The binder covers a mostly helical surface of a 5'-nucleotidase from the Terrabacteria group, where aliphatic and aromatic side chains lie among charged residues and short stretches of loop. All structures and binding effects described here are inferred by computation, not observed.

Target sequence: MQAYSYGTAFSDVDIEIDLGTKDIVRKHAEIVNVFQENIQPARDITRMINNYERKVEPAVNRYIGTAAIPITAARNRSGESALGNLIAISERAAMNTDFAFINPGGIRADIDPGRVTWGNLYVVLPFSNQLVKLNLTGSQIREILNQQWQPDTARILQISGFTYSWDDRQPAGSKIQEIYLPNGTKLDPDKTYSVTVNTYLADGGDNFTAFRNGKNRVTGPMDIDALEKYIKQLPQPFSSAIDGRIKRID

Starting design, a 70-residue minibinder: GDDDDDDDDEAEEELKYLMDESDKLKEELRKSSSDRDKDKDSSSSEEKELQSKLTRLMMIIHIIIQILQS

A model of the two together, with the target as the first chain:
Amino acid sequence: MQAYSYGTAFSDVDIEIDLGTKDIVRKHAEIVNVFQENIQPARDITRMINNYERKVEPAVNRYIGTAAIPITAARNRSGESALGNLIAISERAAMNTDFAFINPGGIRADIDPGRVTWGNLYVVLPFSNQLVKLNLTGSQIREILNQQWQPDTARILQISGFTYSWDDRQPAGSKIQEIYLPNGTKLDPDKTYSVTVNTYLADGGDNFTAFRNGKNRVTGPMDIDALEKYIKQLPQPFSSAIDGRIKRID
Amino acid sequence: GDDDDDDDDEAEEELKYLMDESDKLKEELRKSSSDRDKDKDSSSSEEKELQSKLTRLMMIIHIIIQILQS
């Protein structure tokens, strides 16, 4: 195979190899050396970024899918968002788990309607977190959900694989009411369920300390790669919407 | 062959440099964020510029890592 395209060696090899295979490799080394030689520590960060952006532009602008509607992180009165739903199901699909969670602070931009590129997904999930599959009991899942209301703020996790209701009239730590599985039965507090989260949540980020009790941990793909893969599998144009999986009842 | 080894060494050194620069930007952003109440103040023009630079640099780093791993 041809690794790159230049016209006289490996890429044209892509294209072809002349006297040498070495000519293609030397041209790649010259490109790398030009980048290194043009970079001055700390003083030229903007120029360095511009130079690299030119080189990575094809990868950044590659097509992922077409959004039929705006898919935003804006949450409704219950705390649910359309983009949170999409990201959460992409995590659940990537590791084939019962449930998934994503912290709302990890969603950093919306998806605009129309063409969606990899770069557009990157600004949504810019932290390159790996996903982690772990096991939790139903009681631990309820505890995690009740940790959403913290002294200075509510951090409403976005979810996939179950629905739940909550009542703001109850004190923090006790607001979760009913938790239902897709078949309509209640979450079993003693049963073990598989769960996908990112490494930040798995380590107790955003003060979701009960995730640290998750067992049988398996590292998965990066969150952006899972989202890309999931969107590519959807019919195009794709959408995501609030569907009432998070329900405030007061 | 052996030519791939030379490219990998240079790419790894450059990746380390880029990662070090991203760490510096992260620290500068942390200091800026700590000095301001985000709820009360729209991010300053300087903070928005720093965030943009960091996002762009991390995007580059991510892609380079993908290339090296392929």
């Amino acid at each position: 195979m041809q690794a790159y395209s230049y016209g006289t060696a490996f890429s044209d090899v892509d294209i072809e190899i002349d006297l040498g295979t070495k000519d293609i490799v030397r041209k790649h080394a010259e490109i790398v050396n030009v980048f290194q030689e043009n970079i001055q520590p700390a003083r030229d960060i903007t120029r360095m970024i511009n130079n690299y952006e030119r080189k990575v532009e094809p990868a950044v602008n590659r097509y992922i899918g077409t959004a039929a509607i705006p898919i935003t992180a804006a949450r409704n009165r219950s705390g649910e968002s359309a983009l949170g739903n999409l990201i959460a199901i992409s995590e659940r699909a990537a590791m084939n788990t019962d449930f998934a969670f994503i912290n709302p602070g990890g969603i950093r931009a919306d998806i605009d309607p129309g063409r969606v590129t990899w770069g557009n997904l990157y600004v949504v999930l810019p932290f390159s977190n790996q996903l982690v599959k772990l096991n939790l009991t139903g009681s631990q899942i309820r505890e995690i959900l009740n940790q959403q209301w913290q002294p200075d703020t509510a951090r409403i996790l976005q979810i996939s694989g179950f629905t739940y209701s909550w009542d703001d009239r109850q004190p923090a730590g006790s607001k979760i009411q009913e938790i239902y599985l897709p078949n309509g039965t209640k979450l079993d507090p003693d049963k073990t369920y598989s769960v996908t989260v990112n490494t930040y949540l798995a380590d107790g980020g955003d003060n979701f300390t009960a995730f640290r009790n998750g067992k049988n941990r398996v590292t998965g793909p990066m969150d952006i790669d899972a989202l890309e893969k999931y969107i590519k599998q959807l019919p195009q144009p794709f959408s995501s919407a609030i569907d009432g999986r998070i329900k405030r009842i007061d | 062959g052996d030519d791939d080894d030379d490219d990998d060494d240079e790419a790894e050194e450059e990746l380390k440099y880029l990662m070090d620069e991203s760490d510096k930007l992260k620290e500068e952003l942390r200091k800026s964020s700590s000095d301001r109440d985000k709820d009360k103040d729209s991010s300053s023009s300087e903070e928005k510029e720093l965030q943009s630079k960091l996002t762009r640099l991390m995007m580059i780093i991510h892609i380079i890592i993908q290339i090296l791993q392929s």

The binder's first helix lies against target I45, M48 and Y52. Its second runs past target I49, E53 and V56 to W118 and Y122. Each round modifies the template, the best design so far, and is compared with it.

## Round 1

In D7I+K53R+M58R, binder D7 has no steady contact to lose, K53 rests on target I49, and M58 lies against target Y122 with a backbone hydrogen bond. The short version: no predicted change in binding.

R53 keeps I49 and hydrogen-bonds to target T46, but R58 only grazes Y122, and binder L57 leaves I49 as the pose shifts. I7 makes no steady contact. Gains and losses may cancel, and the template stays.

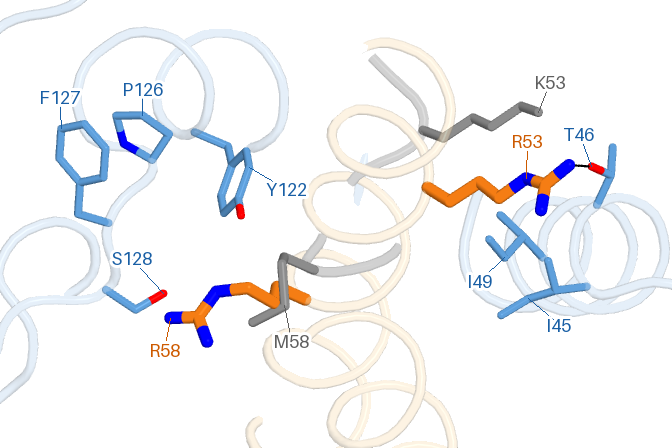
M58R and K53R near target T46, I49 and Y122, with old side chains gray, new ones orange and target residues blue. Throughout, dashed lines are the polar contacts of just the one model drawn; a bond that most other predictions lack is treated as absent in the text.

## Round 2

A11I+R56L+M59L alters binder A11, which has no steady partner, R56, which touches target I49, hydrogen-bonds to N50 and forms a salt bridge with E53, and M59, which sits against target V60, W118 and Y122. The variant's affinity is estimated to be lower than the template's.

No reliable pose emerges, and the set is dropped. Leucine cannot reproduce the polar bonds of R56 and may fit the aromatic patch less well than flexible methionine, but neither effect is isolated.

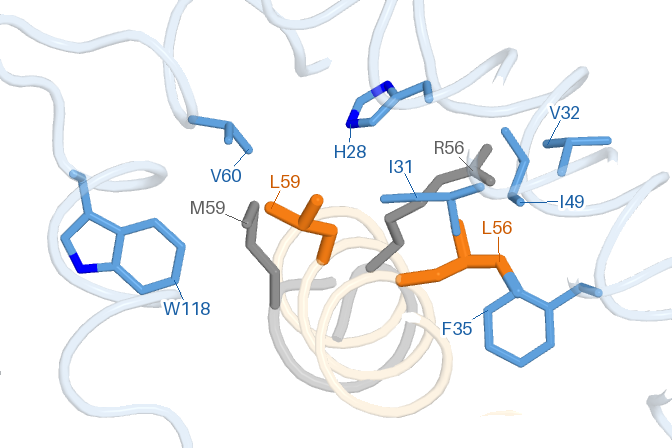
M59L and R56L with target I49, V60 and W118.

## Round 3

D7W+R56M+I63E changes the non-contacting binder D7, the salt-bridging R56, and I63, which lies on target V56, A59 and W118. With these substitutions, the binder is predicted to bind less avidly.

The pose is again uncertain, and the template stands. Losing the salt bridge and placing a carboxylate against nonpolar side chains are both plausible costs.

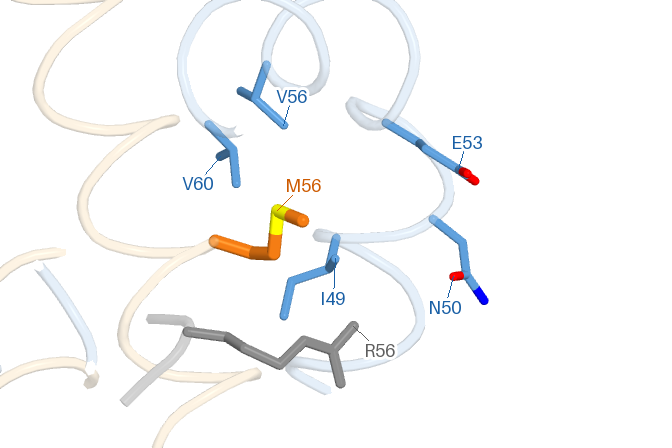
R56M beside target I49, N50 and E53.

## Round 4

In D3L+Y17V+H62F, binder D3 has no steady contact, Y17 rests on target M48, and H62 touches target W118, Y122 and M222 while hydrogen-bonding to S128. Predicted binding is essentially unchanged.

In a different pose, V17 reaches I45 as well as M48, and F62 keeps the histidine's neighbors without its hydrogen bond. L3 remains off the interface. Nonpolar contact may offset the lost bond, and nothing is carried forward.

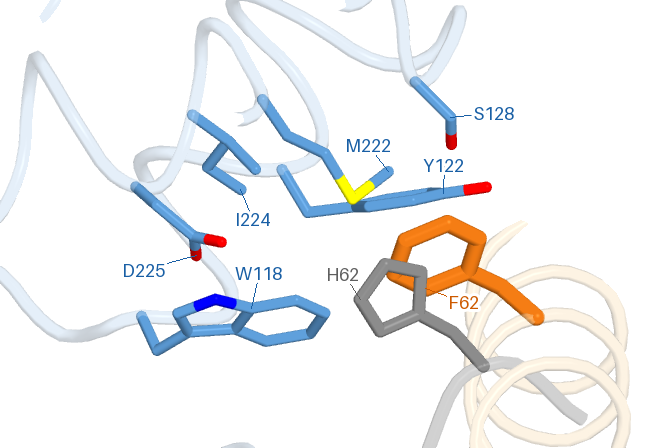
H62F among target W118, Y122, S128 and M222.

## Round 5

Q51E places a negative charge on the second helix, where the binder's glutamine has no steady partner. Estimated affinity is close to that of the template.

The pose shifts and E51 touches target Y4. It forms no salt bridge, which may explain the lack of benefit. The template keeps Q51.

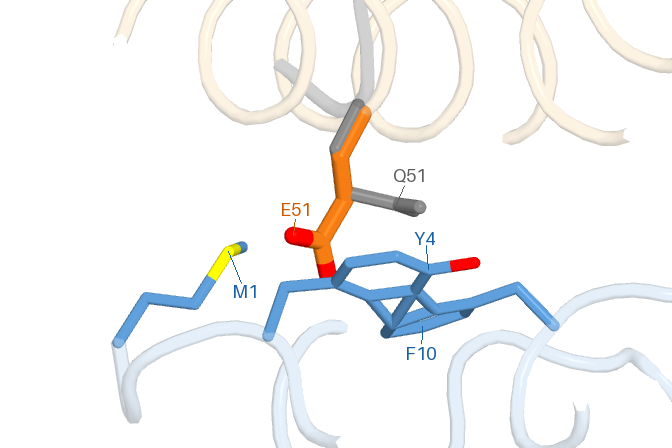
Q51E near target Y4 and F10, with the old binder laid onto the new pose.

## Round 6

I63V trims one carbon from the binder side chain that contacts target V56, A59 and W118. The binder is predicted to bind far more avidly as a result.

V63 retains V56 and W118, gives up A59, and the binder adopts a different pose. The contacts alone do not explain so large a gain, although a smaller nonpolar residue may let the helix seat better. This variant becomes the template.

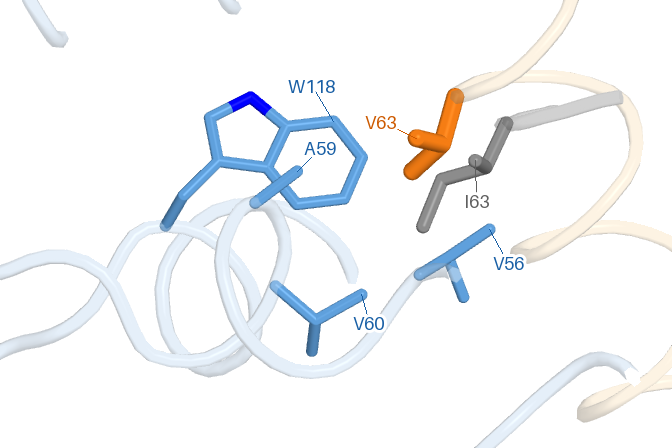
I63V with target V56, A59, V60 and W118.

## Round 7

A11M+K16V+M59K replaces binder A11 and K16, neither in steady contact, and M59, which lies on target V60, W118 and Y122. In short, modelled binding stays about the same.

In a new pose, M11 reaches target Y52, while K59 touches W118, G119 and Y122 but not V60. V16 has no steady partner. The added methionine contact could mask a cost of lysine. The template is retained.

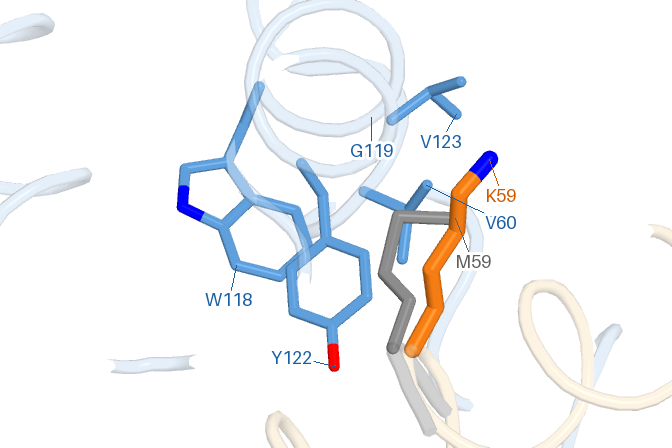
M59K near target V60, W118, G119 and Y122, with the old binder laid onto the new pose.

## Round 8

Y17L+E21R+L25R reworks the first helix, where binder Y17 and E21 contact target M48 and L25 grazes target I45. The variant's estimated affinity falls below the template's.

The pose changes, leaving L17 without steady contact and R21 brushing target F10, S11 and D14. R25 touches target I17 and forms a salt bridge with D18. That bridge apparently does not repay the loss of M48 contact at these positions, and the set is discarded.

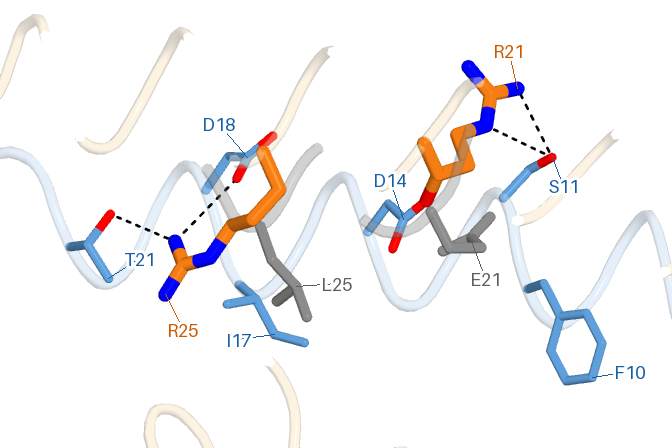
E21R and L25R near target F10, D14, I17 and D18, with the old binder laid onto the new pose.

## Round 9

In D7Q+E14R+H62W, binder D7 is off the interface, E14 lies against target Y52, and H62 contacts target W118 and Y122 and hydrogen-bonds to S128. This binder is expected to bind far less avidly.

No dependable pose is found, and the template stays. Tryptophan may be too bulky at 62, or the charge reversal at 14 may disturb the first helix's placement.

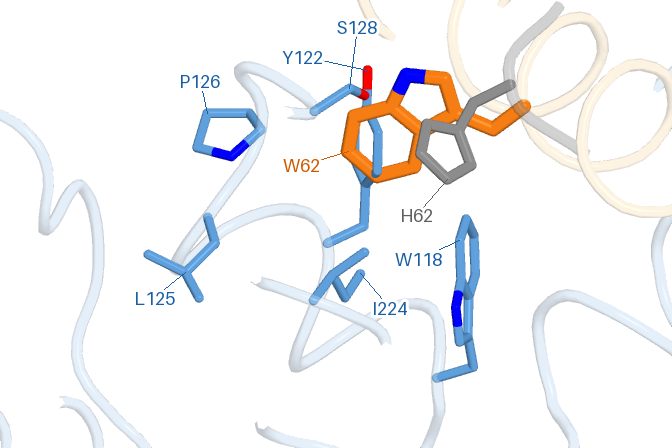
H62W near target W118, Y122 and S128, with the variant laid onto the earlier design's pose.

## Round 10

E10Q+E14D+K53Q changes the non-contacting binder E10, E14 on target Y52, and K53, which touches target I49 and hydrogen-bonds to T46. The short version: much worse predicted binding.

The complex cannot be placed with confidence, so contacts offer no explanation. Losing the lysine's interactions is one candidate, but no single substitution can be blamed. None is kept.

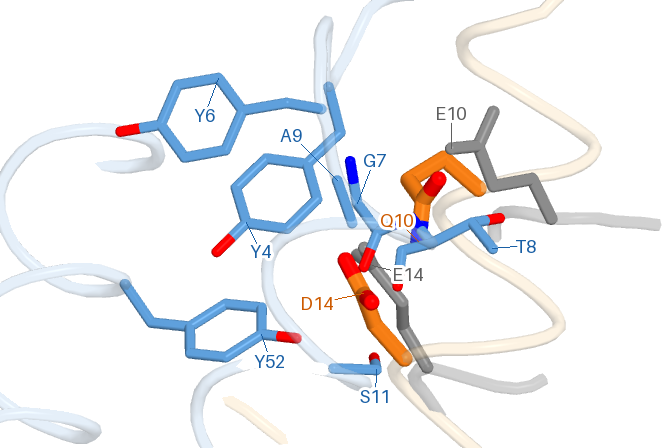
E14D and E10Q near target Y4, Y6 and Y52, with the variant laid onto the earlier design's pose.

## Round 11

Y17V, now alone, removes the binder's aromatic ring from target M48. Affinity is estimated to be lower than the template's.

V17 still touches M48 in a different pose, but presumably covers less of it. In round 4, on an earlier template and with other substitutions, valine also reached I45, which may explain why it was tolerated there. Y17 stays.

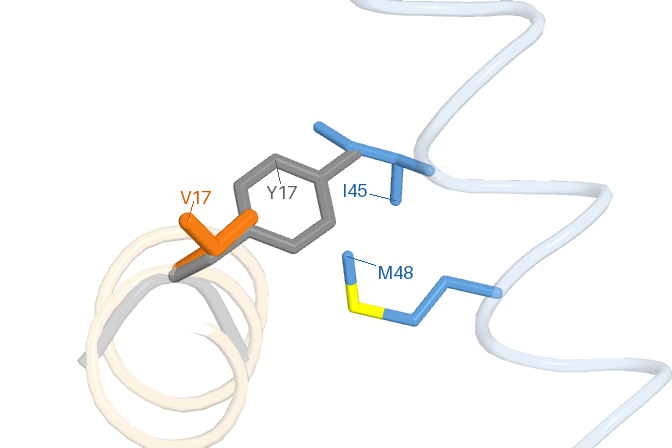
Y17V beside target I45 and M48, with the old binder laid onto the new pose.

## Round 12

E14D+D20A+S33L shortens the binder's acidic side chain on target Y52 and replaces D20 and S33, which have no steady contacts. With this combination, the binder is predicted to bind more avidly.

Binder D14 hydrogen-bonds to Y52 and also touches M48, while A20 and L33 remain off the interface. As the pose shifts, binder L18 and L57 take over target I49 from K53 and R56, and E21 moves from M48 to I45. The new bond and leucine contacts plausibly help, but E14D also appeared in round 10, so its value may depend on its companions. All three substitutions enter the template.

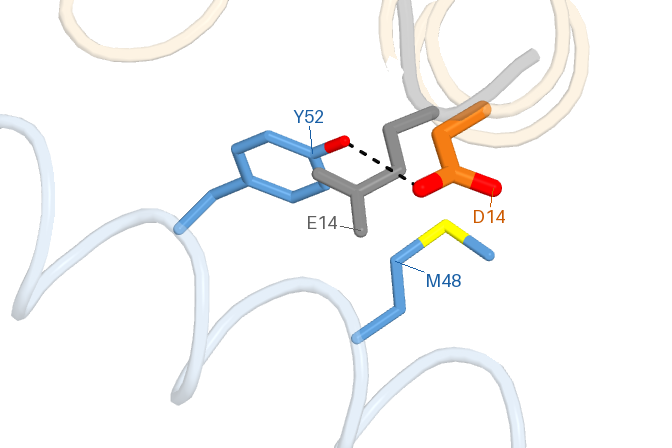
E14D with target M48 and Y52, with the old binder laid onto the new pose.

## Round 13

M59K, by itself, replaces the binder methionine lying on target V60, W118, G119 and Y122. Put briefly, computed binding is far worse.

The pose shifts, and K59 keeps only G119 and Y122. A charged tip probably suits V60 and W118 poorly. The neutral result in round 7 may reflect compensation by other substitutions or a pose that preserved the W118 contact. M59 is retained.

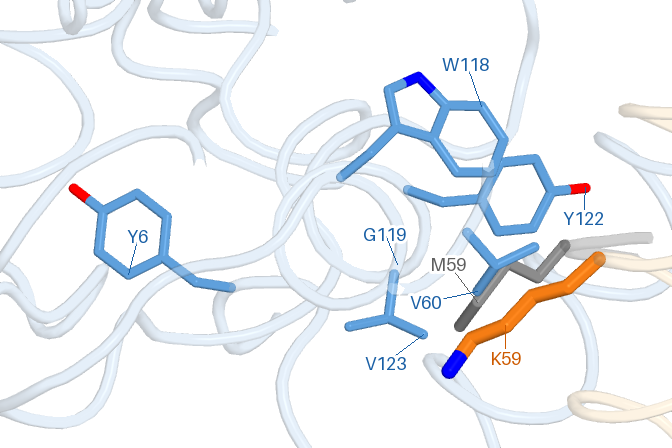
M59K with target V60, W118, G119 and Y122.

## Round 14

L18M+V63S alters binder L18, which contacts target M48, I49 and Y52, and V63, which contacts target V56 and W118. The variant's affinity is estimated to be far below the template's.

In a different pose, M18 loses I49 and S63 loses W118. Both helices give up nonpolar contact, a likely cause that cannot be apportioned between them. The template is unchanged.

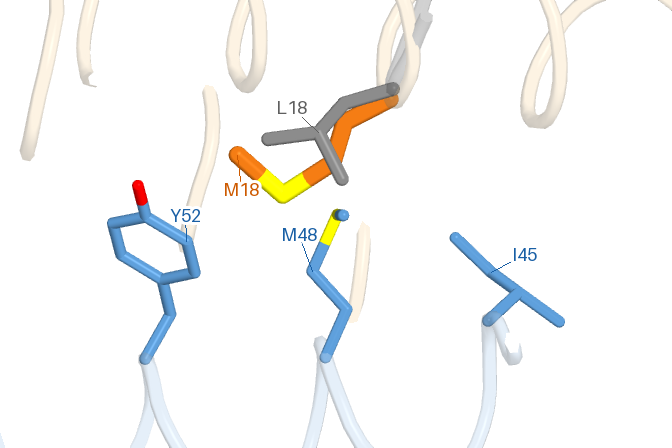
L18M near target I45, M48 and Y52, with the old binder laid onto the new pose.

## Round 15

In A11M+Q51E, binder A11 only brushes target Y52, and Q51 skims target T8 and A9. The binder is expected to bind more avidly with this pair.

M11 lies against target Y52 and K55, and E51 touches target F10 and forms a salt bridge with R108. Binder I60 gains target V56 as the pose shifts. Unlike in round 5, the glutamate has a positive partner, though the longer methionine may contribute too. Both substitutions are kept.

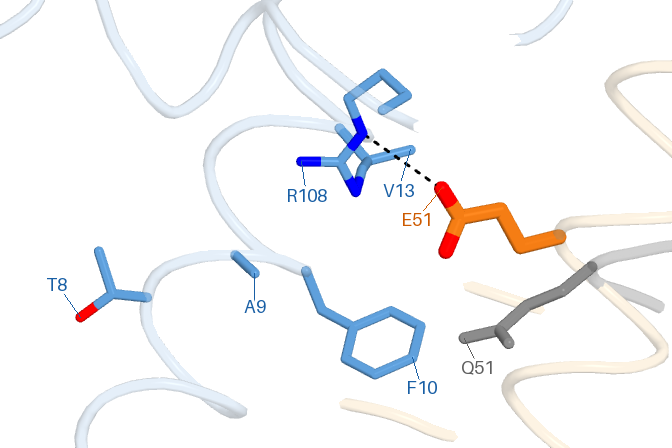
Q51E with target T8, A9, F10 and R108.

## What the target wants from a binder

The best design carries A11M+E14D+D20A+S33L+Q51E+I63V. It has a confidently modelled interface and is predicted to bind far better than the start.

Final design: GDDDDDDDDEMEEDLKYLMAESDKLKEELRKSLSDRDKDKDSSSSEEKELESKLTRLMMIIHVIIQILQS

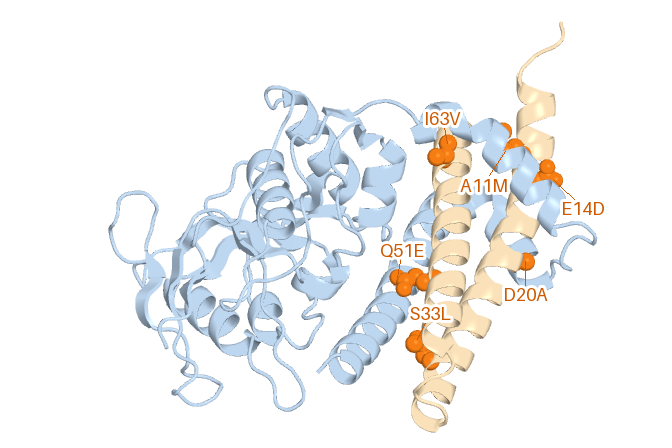
The whole final complex, with the target pale blue, the binder pale orange and side chains that differ from the start as orange spheres.

The predictions favor a nonpolar core on target V56, V60, W118 and Y122, with methionine at binder position 59 and the compact valine at 63. Along target M48, I49 and Y52, they favor tyrosine at 17 and, less directly, methionine at 11 and leucine at 18, supported by the untested L57, I60 and I64.

Polar residues appear most useful with a matching partner: binder D14 with target Y52, E51 with R108, R56 with E53, and H62 with S128, although phenylalanine at 62 was tolerated in one combination.

The predictions argue against lysine at 59 and valine at 17 as lone substitutions. Polar residues at 63, tryptophan at 62 and nonpolar replacements for R56 also look unfavorable, though each was tried only in combination. Because small substitutions often move the modelled pose, each is best reassessed on the current template.